Interviewer: What surface of the target does the binder cover?

Designer: A helix, a neighbouring loop and adjoining strands of a heavy metal-associated protein from Bacteroidota. The binder is an antibody Fv. Every structure and binding effect here is computed, not measured.

Interviewer: The target sequence is: MEKKFRFKTTLKCSGCVSKVTPFLNSLRDVTEWSVDLQHPDKVLTVMLKTGDTHSVKKAFENAGYKVEEFR

The starting design is: VH: QVQLVQSGAEVKKPGASVKVSCKGSGYSIYYLFIHWVRQAPGQRLEWIGEILPSDGTTKYNQKFKGRVTLTVDISASTAYMELSSLRSEDTAVYYCARGNKRTGGRYFDIWGQGTLVTVSS VL: DVVMTQSPLSLPVTPGEPASISCRSSQSVEGRYGGTRLNWYLQKPGQSPQLLIYGASNRASGVPDRFSGSGSGTDFTLKISRVEAEDVGVYYCMQAFQEPWTFGQGTKVEIK

In silico complex, binder last:
């Protein structure tokens, strides 16, 4: 049963989103993701099959960015 | 320029196998799923399966499981689809496509030019 | 498998007139939190498919604004506000909710 997770991020622009894109797209637990760059916290929304938030955090770290989960 | 370039047309006899290549350029294939889709003459598009190059894991449409093998050669930036025990109904154009998971779920944003495989006696 | 049904299957149009293509799924293709897993592709004569619309209503890069997608649940529509000669080809919807990913029959748009 997939669940919705939200993260505040250190992303700043569409170029930053392009850098994280391959890492997020490679995660099999991720079924869909989007980034709201209009939000002050640059919110990442991710749908996860089993709730593997660690892989999401690792994907951002691999791209040179940080994420922090909030509900 | 991001593109997927496929190998040329093949003519095969029933019972043979075919291996189609799909070379990616302008981006790293390592992190992005490669999907395979076919189109028989006058028929709808049909998803065959996917491979994630970074770990080699695959998923197949149940219709093709047991006859299809997807592989990748990272150093050559090339994905392969091998289809065995060919039948006349396998005559189709075979496409590779790059997958994306942003808003809207999974969609294919870059397609190869297609490879015609003709199976005839 | 999720069955995708398009109508009409053949759509002759006059240039400058609107066109509307329907796509219906055998079950909802809505993600749990409102994500819509419905995409549209155009296959021009002799070409590979190209992405037009993702997530029911988002135009892919380079797609003119005369193309729009709408719908929810099981019923979706692709509209071309004013058909141009370059719009001829076969239009396919695709669901991305449940594996295997499945396509509609296609709608052939042609100039009459």
């Amino acid at each position: 049963m997939e669940k919705k997770f939200r993260f505040k991020t250190t992303l700043k622009c569409s170029g930053c989103v392009s850098k994280v894109t391959p890492f997020l797209n490679s995660l099999r637990d991720v079924t869909e993701w989007s980034v709201d760059l209009q939000h002050p916290d640059k919110v990442l929304t991710v749908m996860l099959k089993t709730g593997d938030t660690h892989s999401v955090k690792k994907a951002f770290e691999n791209a040179g960015y940080k994420v922090e989960e909030f509900r | 320029q991001v593109q997927l370039v496929q190998s040329g047309a093949e003519v095969k006899k029933p019972g043979a196998s075919v291996k189609v290549s799909c070379k990616g350029s302008g981006y790293s294939i390592y992190y992005l799923f490669i999907h395979w889709v076919r189109q028989a003459p006058g028929q709808r598009l049909e998803w065959i399966g996917e491979i994630l190059p970074s770990d080699g894991t695959t998923k197949y449409n149940q219709k093709f499981k047991g006859r299809v093998t997807l592989t990748v050669d990272i150093s050559a930036s090339t994905a392969y689809m091998e289809l065995s025990s060919l039948r006349s109904e396998d005559t189709a154009v075979y496409y590779c496509a790059r997958g994306n998971k942003r808003t809207g779920g999974r969609y294919f944003d870059i397609w190869g030019q297609g490879t015609l495989v003709t199976v005839s006696s | 498998d999720v069955v995708m049904t398009q109508s009409p299957l053949s759509l002759p149009v006059t240039p400058g007139e609107p066109a509307s293509i329907s796509c219906r799924s055998s079950q909802s293709v809505e993600g749990r939190y409102g994500g819509t897993r419905l995409n549209w592709y155009l296959q021009k004569p002799g070409q590979s498919p190209q992405l037009l619309i993702y997530g029911a209503s988002n135009r892919a890069s380079g797609v003119p604004d005369r193309f729009s997608g709408s719908g929810s649940g099981t019923d979706f529509t692709l509209k071309i506000s004013r058909v141009e000669a370059e719009d001829v080809g076969v239009y396919y919807c695709m669901q991305a909710f449940q594996e295997p990913w499945t396509f509609g029959q296609g709608t052939k748009v042609e100039i009459k």

How do we tell the residues apart?

Designer: Binder residues carry HC or LC, for heavy or light chain, and unprefixed residues are the target's. Numbering runs sequentially along each chain.

Interviewer: What does LC R37K do?

Designer: Predicted affinity falls. This CDR-L1 arginine forms salt bridges with the target's Glu2 and Glu32. The lysine variant has no reliable modelled placement, but positive charge alone seems insufficient. Arginine's forked tip may better span two carboxylates.

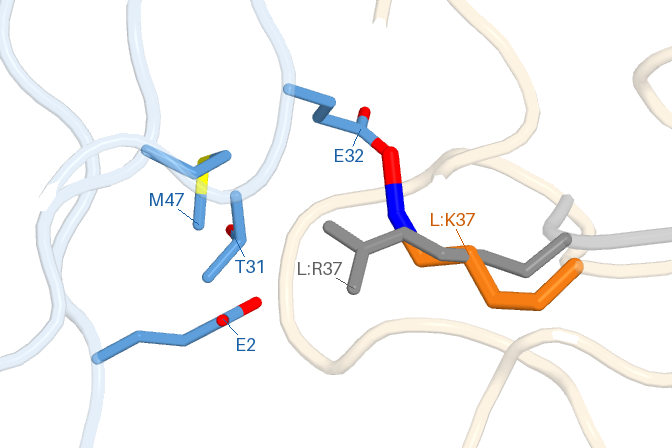
LC R37K near Glu2 and Glu32, with the old side chain gray, the new one orange and target residues blue. These views use one predicted model apiece and draw its polar contacts as dashes; the text follows the consensus of the predictions, so the two can differ.

Interviewer: And HC T57E, in CDR-H2?

Designer: It is predicted to diminish binding. Threonine hydrogen-bonds to the target's Arg28 through both backbone and side chain, while glutamate keeps only the backbone bond. A new salt bridge from HC Asp55 to Arg28 apparently does not compensate.

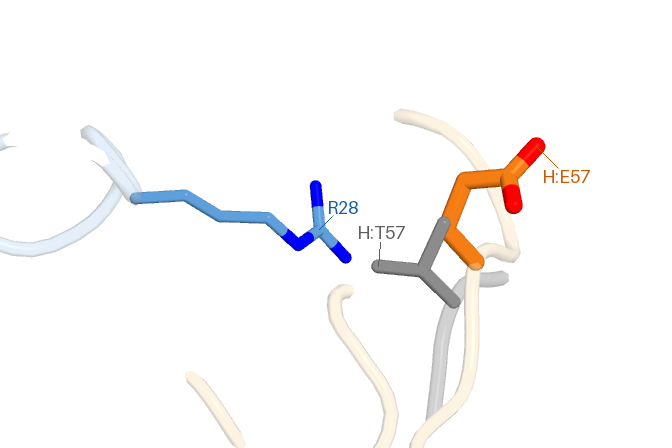
HC T57E beside target Arg28.

Interviewer: What about LC R37T?

Designer: Predicted affinity falls, and the complex cannot be modelled with confidence. Threonine is short and neutral, so it cannot replace arginine's bridges to Glu2 and Glu32.

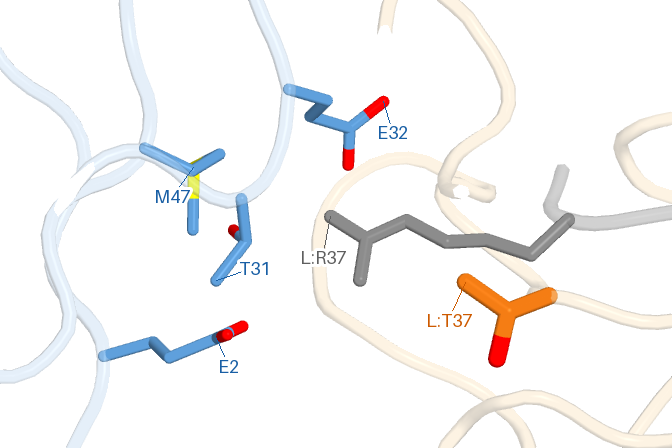
LC R37T with target Glu2 and Glu32.

Interviewer: How does HC G105Q fare?

Designer: Predicted affinity falls sharply. This CDR-H3 glycine only grazes Thr31 and Glu32. The variant's placement is uncertain, but the loop may need glycine's flexibility or small size.

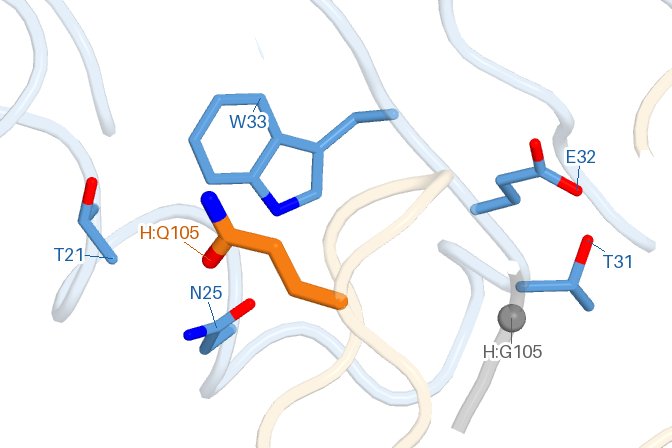
HC G105Q, overlaid on the earlier design's pose, near target Thr31 and Glu32.

Interviewer: And HC L32W + HC G105Q?

Designer: The pair is predicted to diminish binding greatly. The CDR-H1 leucine rests against Pro22 and Asn25 on the target helix, and no dependable structure shows what tryptophan does there. Since the glutamine is costly alone, tryptophan's effect remains unclear.

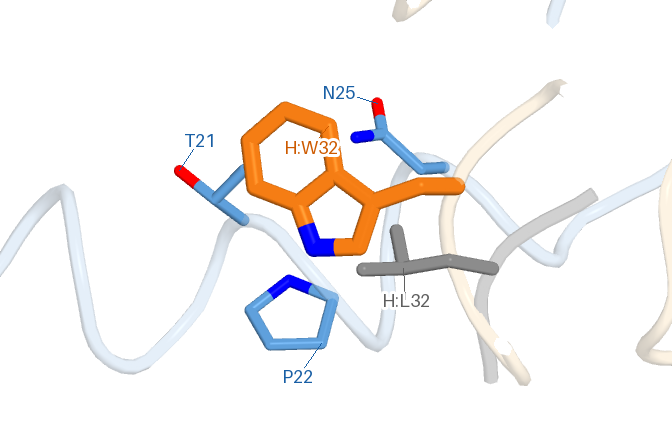
HC L32W beside target Pro22 and Asn25.

Interviewer: What happens with HC S54K?

Designer: Predicted affinity rises, making this the best design so far and the base for the next step. The CDR-H2 serine has no consistent target contact, whereas lysine just reaches Ser26. Length may help, though so faint a contact explains little.

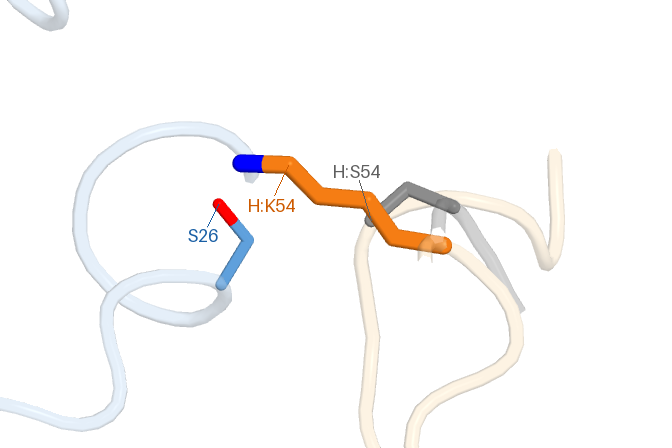
HC S54K near target Ser26.

Interviewer: And adding HC Y31L?

Designer: That is predicted to boost binding, and it is kept. In CDR-H1, leucine covers the same helix residues as tyrosine: Pro22, Phe23 and Ser26. HC Phe33 replaces HC Leu32 against Asn25, and HC Lys54 gains a hydrogen bond to the Ser26 backbone. The smaller hydrophobic group may let its neighbours settle better.

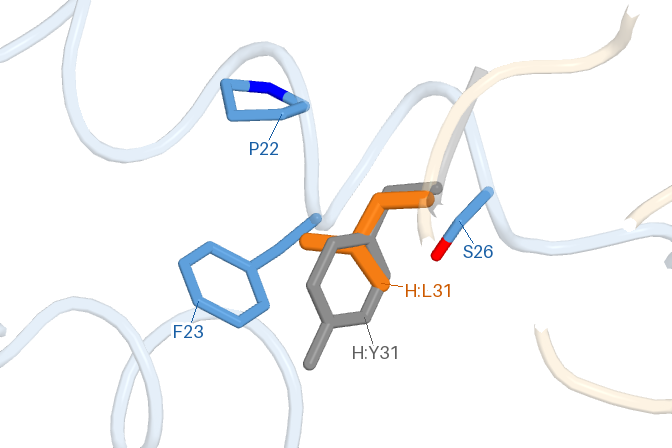
HC Y31L against target Pro22, Phe23 and Ser26.

Interviewer: What of HC K101N + HC R102Q, in CDR-H3?

Designer: Predicted affinity falls steeply. Lysine hydrogen-bonds to the backbones of Leu27 and Val30; the shorter asparagine loses Leu27, though it adds a bond to Trp33. Glutamine lies against Trp33 as arginine does. Lost reach or the removal of two positive charges could be responsible, but neither mutation is isolated.

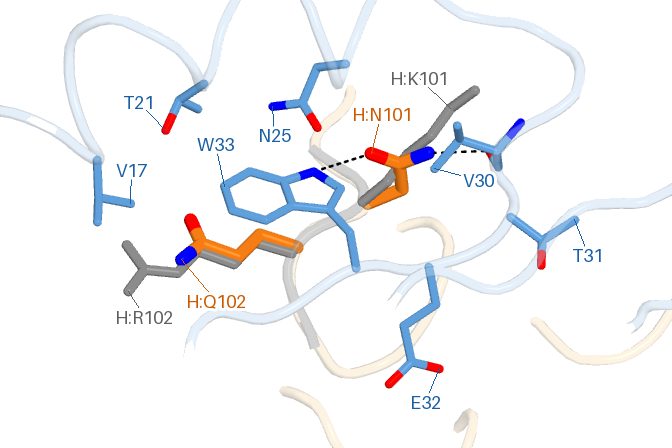
HC K101N + HC R102Q with target Asn25, Val30 and Trp33.

Interviewer: And HC T57S + HC K101R?

Designer: Together they are predicted to diminish binding substantially. Serine preserves both bonds to Arg28. Arginine loses lysine's bonds to Leu27 and Trp33, and HC Thr103 also loses its backbone pairing with Trp33. That suggests a disturbed CDR-H3, without clearing serine.

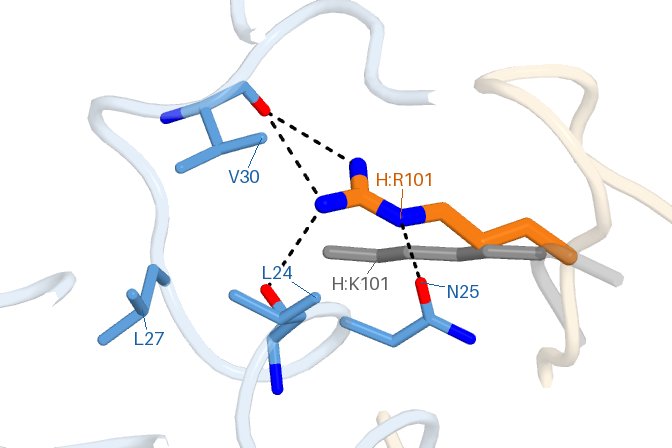
HC K101R near target Asn25, Leu27 and Val30, with the old binder overlaid on the new pose.

Interviewer: What does HC K54M do?

Designer: It brings a large fall in predicted affinity. Lysine now hydrogen-bonds to both the backbone and side chain of Ser26. Methionine is similarly long but cannot donate those bonds and only brushes Ser26, so the amino group probably matters.

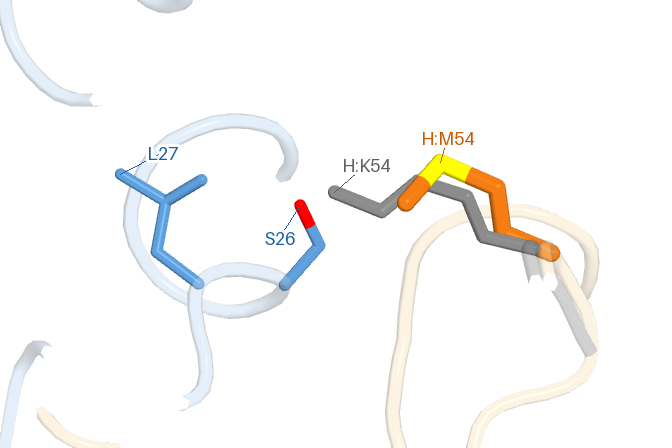
HC K54M beside target Ser26 and Leu27.

Interviewer: How about HC T57D?

Designer: Predicted affinity falls. Aspartate makes a salt bridge with Arg28 in place of threonine's two hydrogen bonds, and HC Lys54 loses its bond to the Ser26 backbone. With both acids faring poorly, geometry seems to outweigh charge matching here.

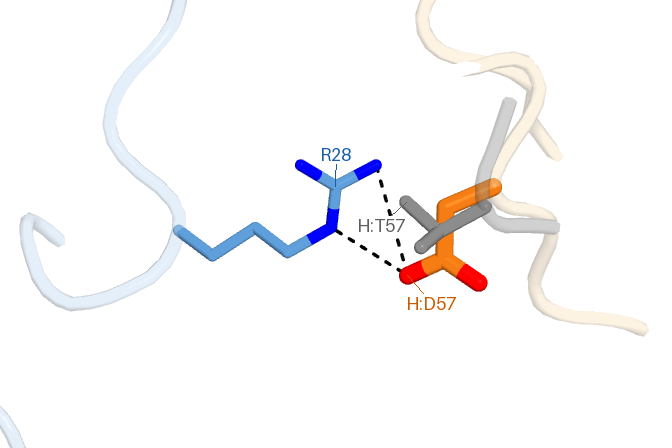
HC T57D beside target Arg28.

Interviewer: And HC G104L?

Designer: It is predicted to diminish binding markedly. The glycine backbone hydrogen-bonds to Glu32, which leucine merely skims. Other residues lose contacts with Asn25 and Ser26, suggesting that bulk in CDR-H3 shifts the wider interface.

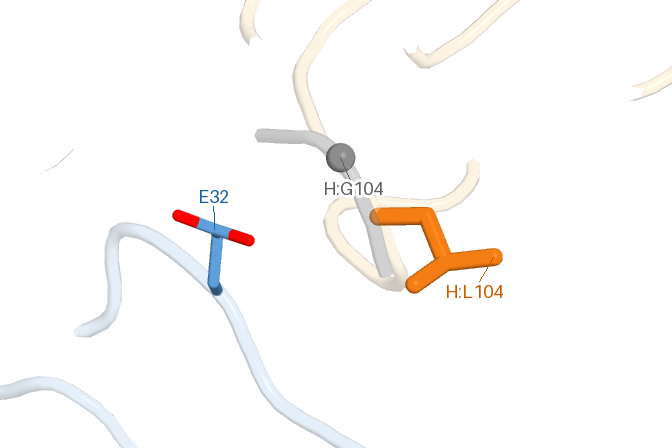
HC G104L near target Glu32.

Interviewer: What about HC T57E + HC G104K?

Designer: Predicted affinity falls a long way. The original residues bond to Arg28 and Glu32 respectively, but the variant is too uncertain to assign contacts. Glutamate is already unfavourable alone, and replacing the glycine may add strain.

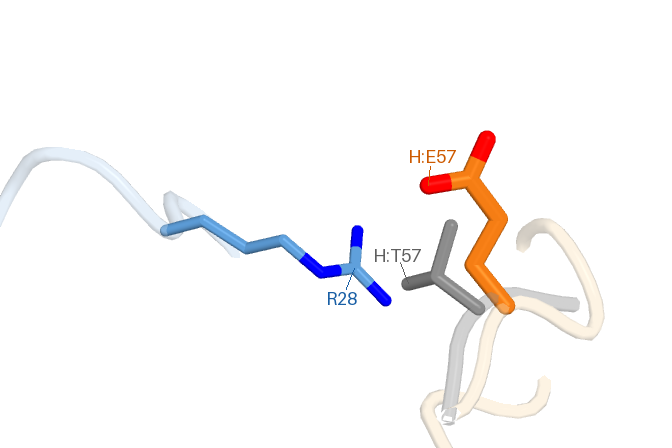
HC T57E with target Arg28.

Interviewer: And HC G99T + LC G35T?

Designer: This step is predicted to diminish binding. HC Thr99, like glycine, hardly meets Asn25, while LC Thr35 turns a glancing contact with Glu32 into packing. HC Lys54 loses its bond to the Ser26 backbone, but the contacts do not single out either mutation.

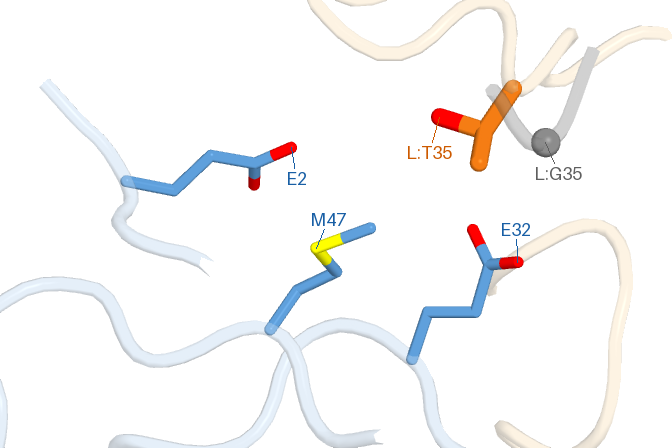
LC G35T near target Glu2, Glu32 and Met47.

Interviewer: How does LC R37V compare?

Designer: Predicted affinity falls sharply. Valine makes no lasting target contact, so both salt bridges vanish, and heavy-chain contacts along the helix rearrange. All three replacements point to a need for arginine's shape as well as its charge.

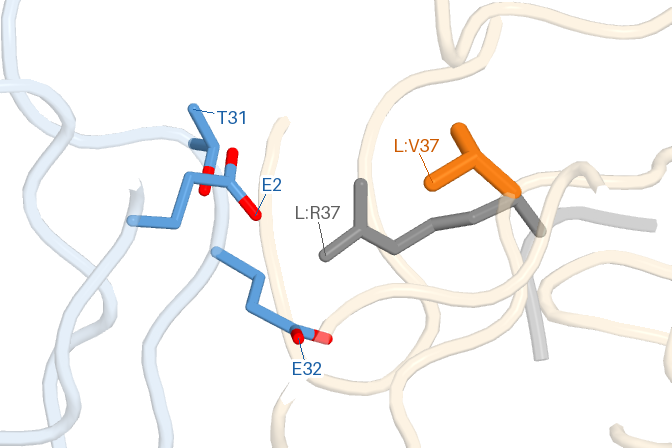
LC R37V with target Glu2, Thr31 and Glu32.

Interviewer: What comes of HC F33I + LC G31N?

Designer: A fall in predicted affinity. The phenylalanine ring lies across Asn25, Ser26 and Arg28, whereas isoleucine only grazes Asn25. Asparagine adds a hydrogen bond to Glu32 where glycine has no stable contact. The lost packing plausibly outweighs that gain.

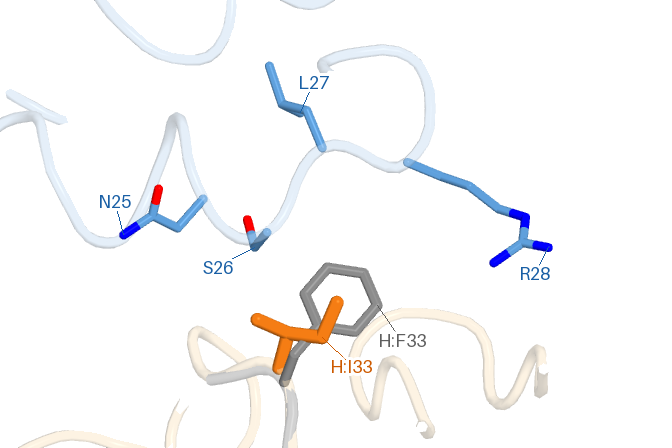
HC F33I beside target Asn25, Ser26 and Arg28.

Interviewer: And HC T103G + LC G35R?

Designer: The pair is predicted to boost binding, and both mutations join the best design so far. LC Arg35 packs against Glu32 and forms a salt bridge that glycine cannot offer. HC Gly103 retains threonine's backbone pairing with Trp33, though HC Gly104 loses its bond to Glu32. The added charge and a freer loop could each contribute.

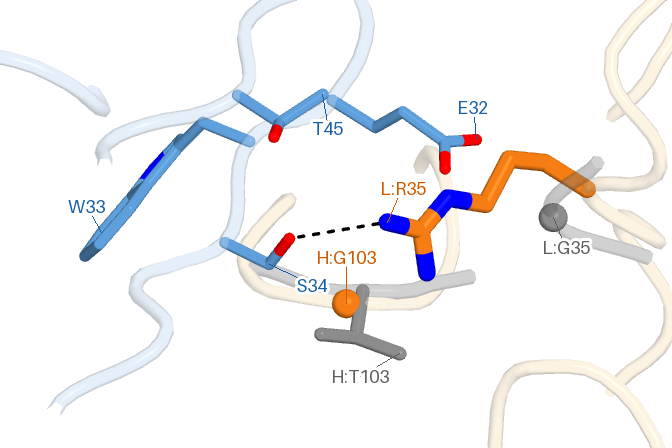
HC T103G + LC G35R near target Glu32 and Trp33.

Interviewer: What does adding just LC G31N do?

Designer: Predicted affinity rises, and the mutation stays. Where glycine has no steady partner, asparagine now touches and hydrogen-bonds to Glu2. LC Arg32 and LC Tyr33 gain bonds to the backbones of Glu2 and Lys4, perhaps securing CDR-L1 at the target's N-terminus. This hints that HC F33I causes the earlier pair's loss, although the backgrounds differ.

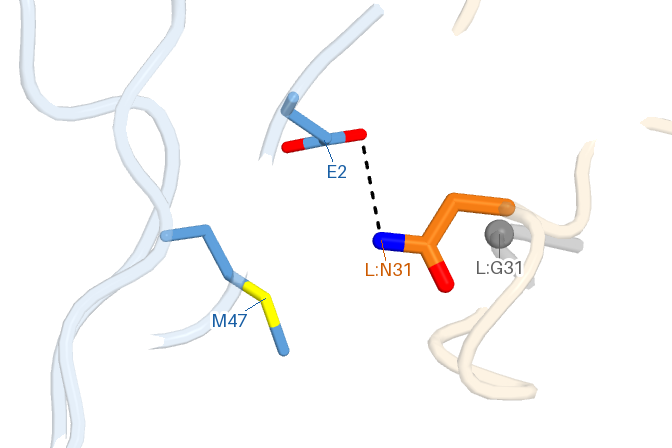
LC G31N near target Glu2 and Met47.

Interviewer: Which design is best overall?

Designer: The one carrying HC Y31L + HC S54K + HC T103G + LC G31N + LC G35R. Its predicted affinity is far above the start's, and its interface is modelled with confidence.

Its sequence is: VH: QVQLVQSGAEVKKPGASVKVSCKGSGYSIYLLFIHWVRQAPGQRLEWIGEILPKDGTTKYNQKFKGRVTLTVDISASTAYMELSSLRSEDTAVYYCARGNKRGGGRYFDIWGQGTLVTVSS VL: DVVMTQSPLSLPVTPGEPASISCRSSQSVENRYGRTRLNWYLQKPGQSPQLLIYGASNRASGVPDRFSGSGSGTDFTLKISRVEAEDVGVYYCMQAFQEPWTFGQGTKVEIK

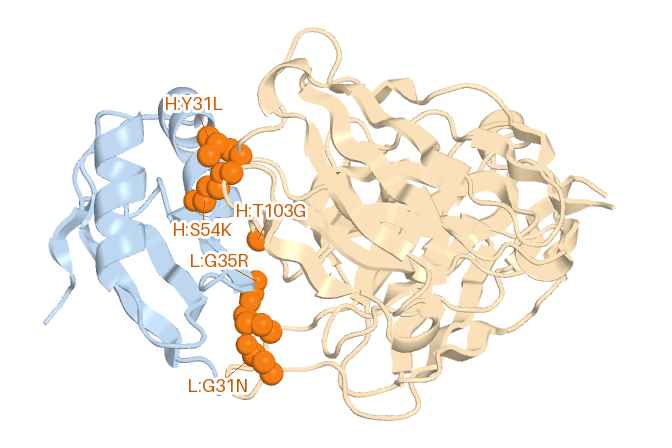
The final complex, with the target pale blue, the binder pale orange and side chains that differ from the start as orange spheres.

Interviewer: So what does this target want from a binder?

Designer: Along the helix, the predictions favour leucine at HC 31, an aromatic ring at HC 33 and lysine's long hydrogen-bond donor at HC 54. The target's Arg28 pairs with HC Glu50 and takes hydrogen bonds from HC Thr57. HC Lys101 reaches the backbones of Leu27 and Val30, while the CDR-H3 backbone pairs with Trp33. The acidic Glu2 and Glu32 suit arginines at LC 35 and 37, with asparagine at LC 31.

The predictions argue against acids at HC 57, methionine at HC 54, bulky replacements for the glycines at HC 104 and 105, and giving up LC Arg37, even for lysine.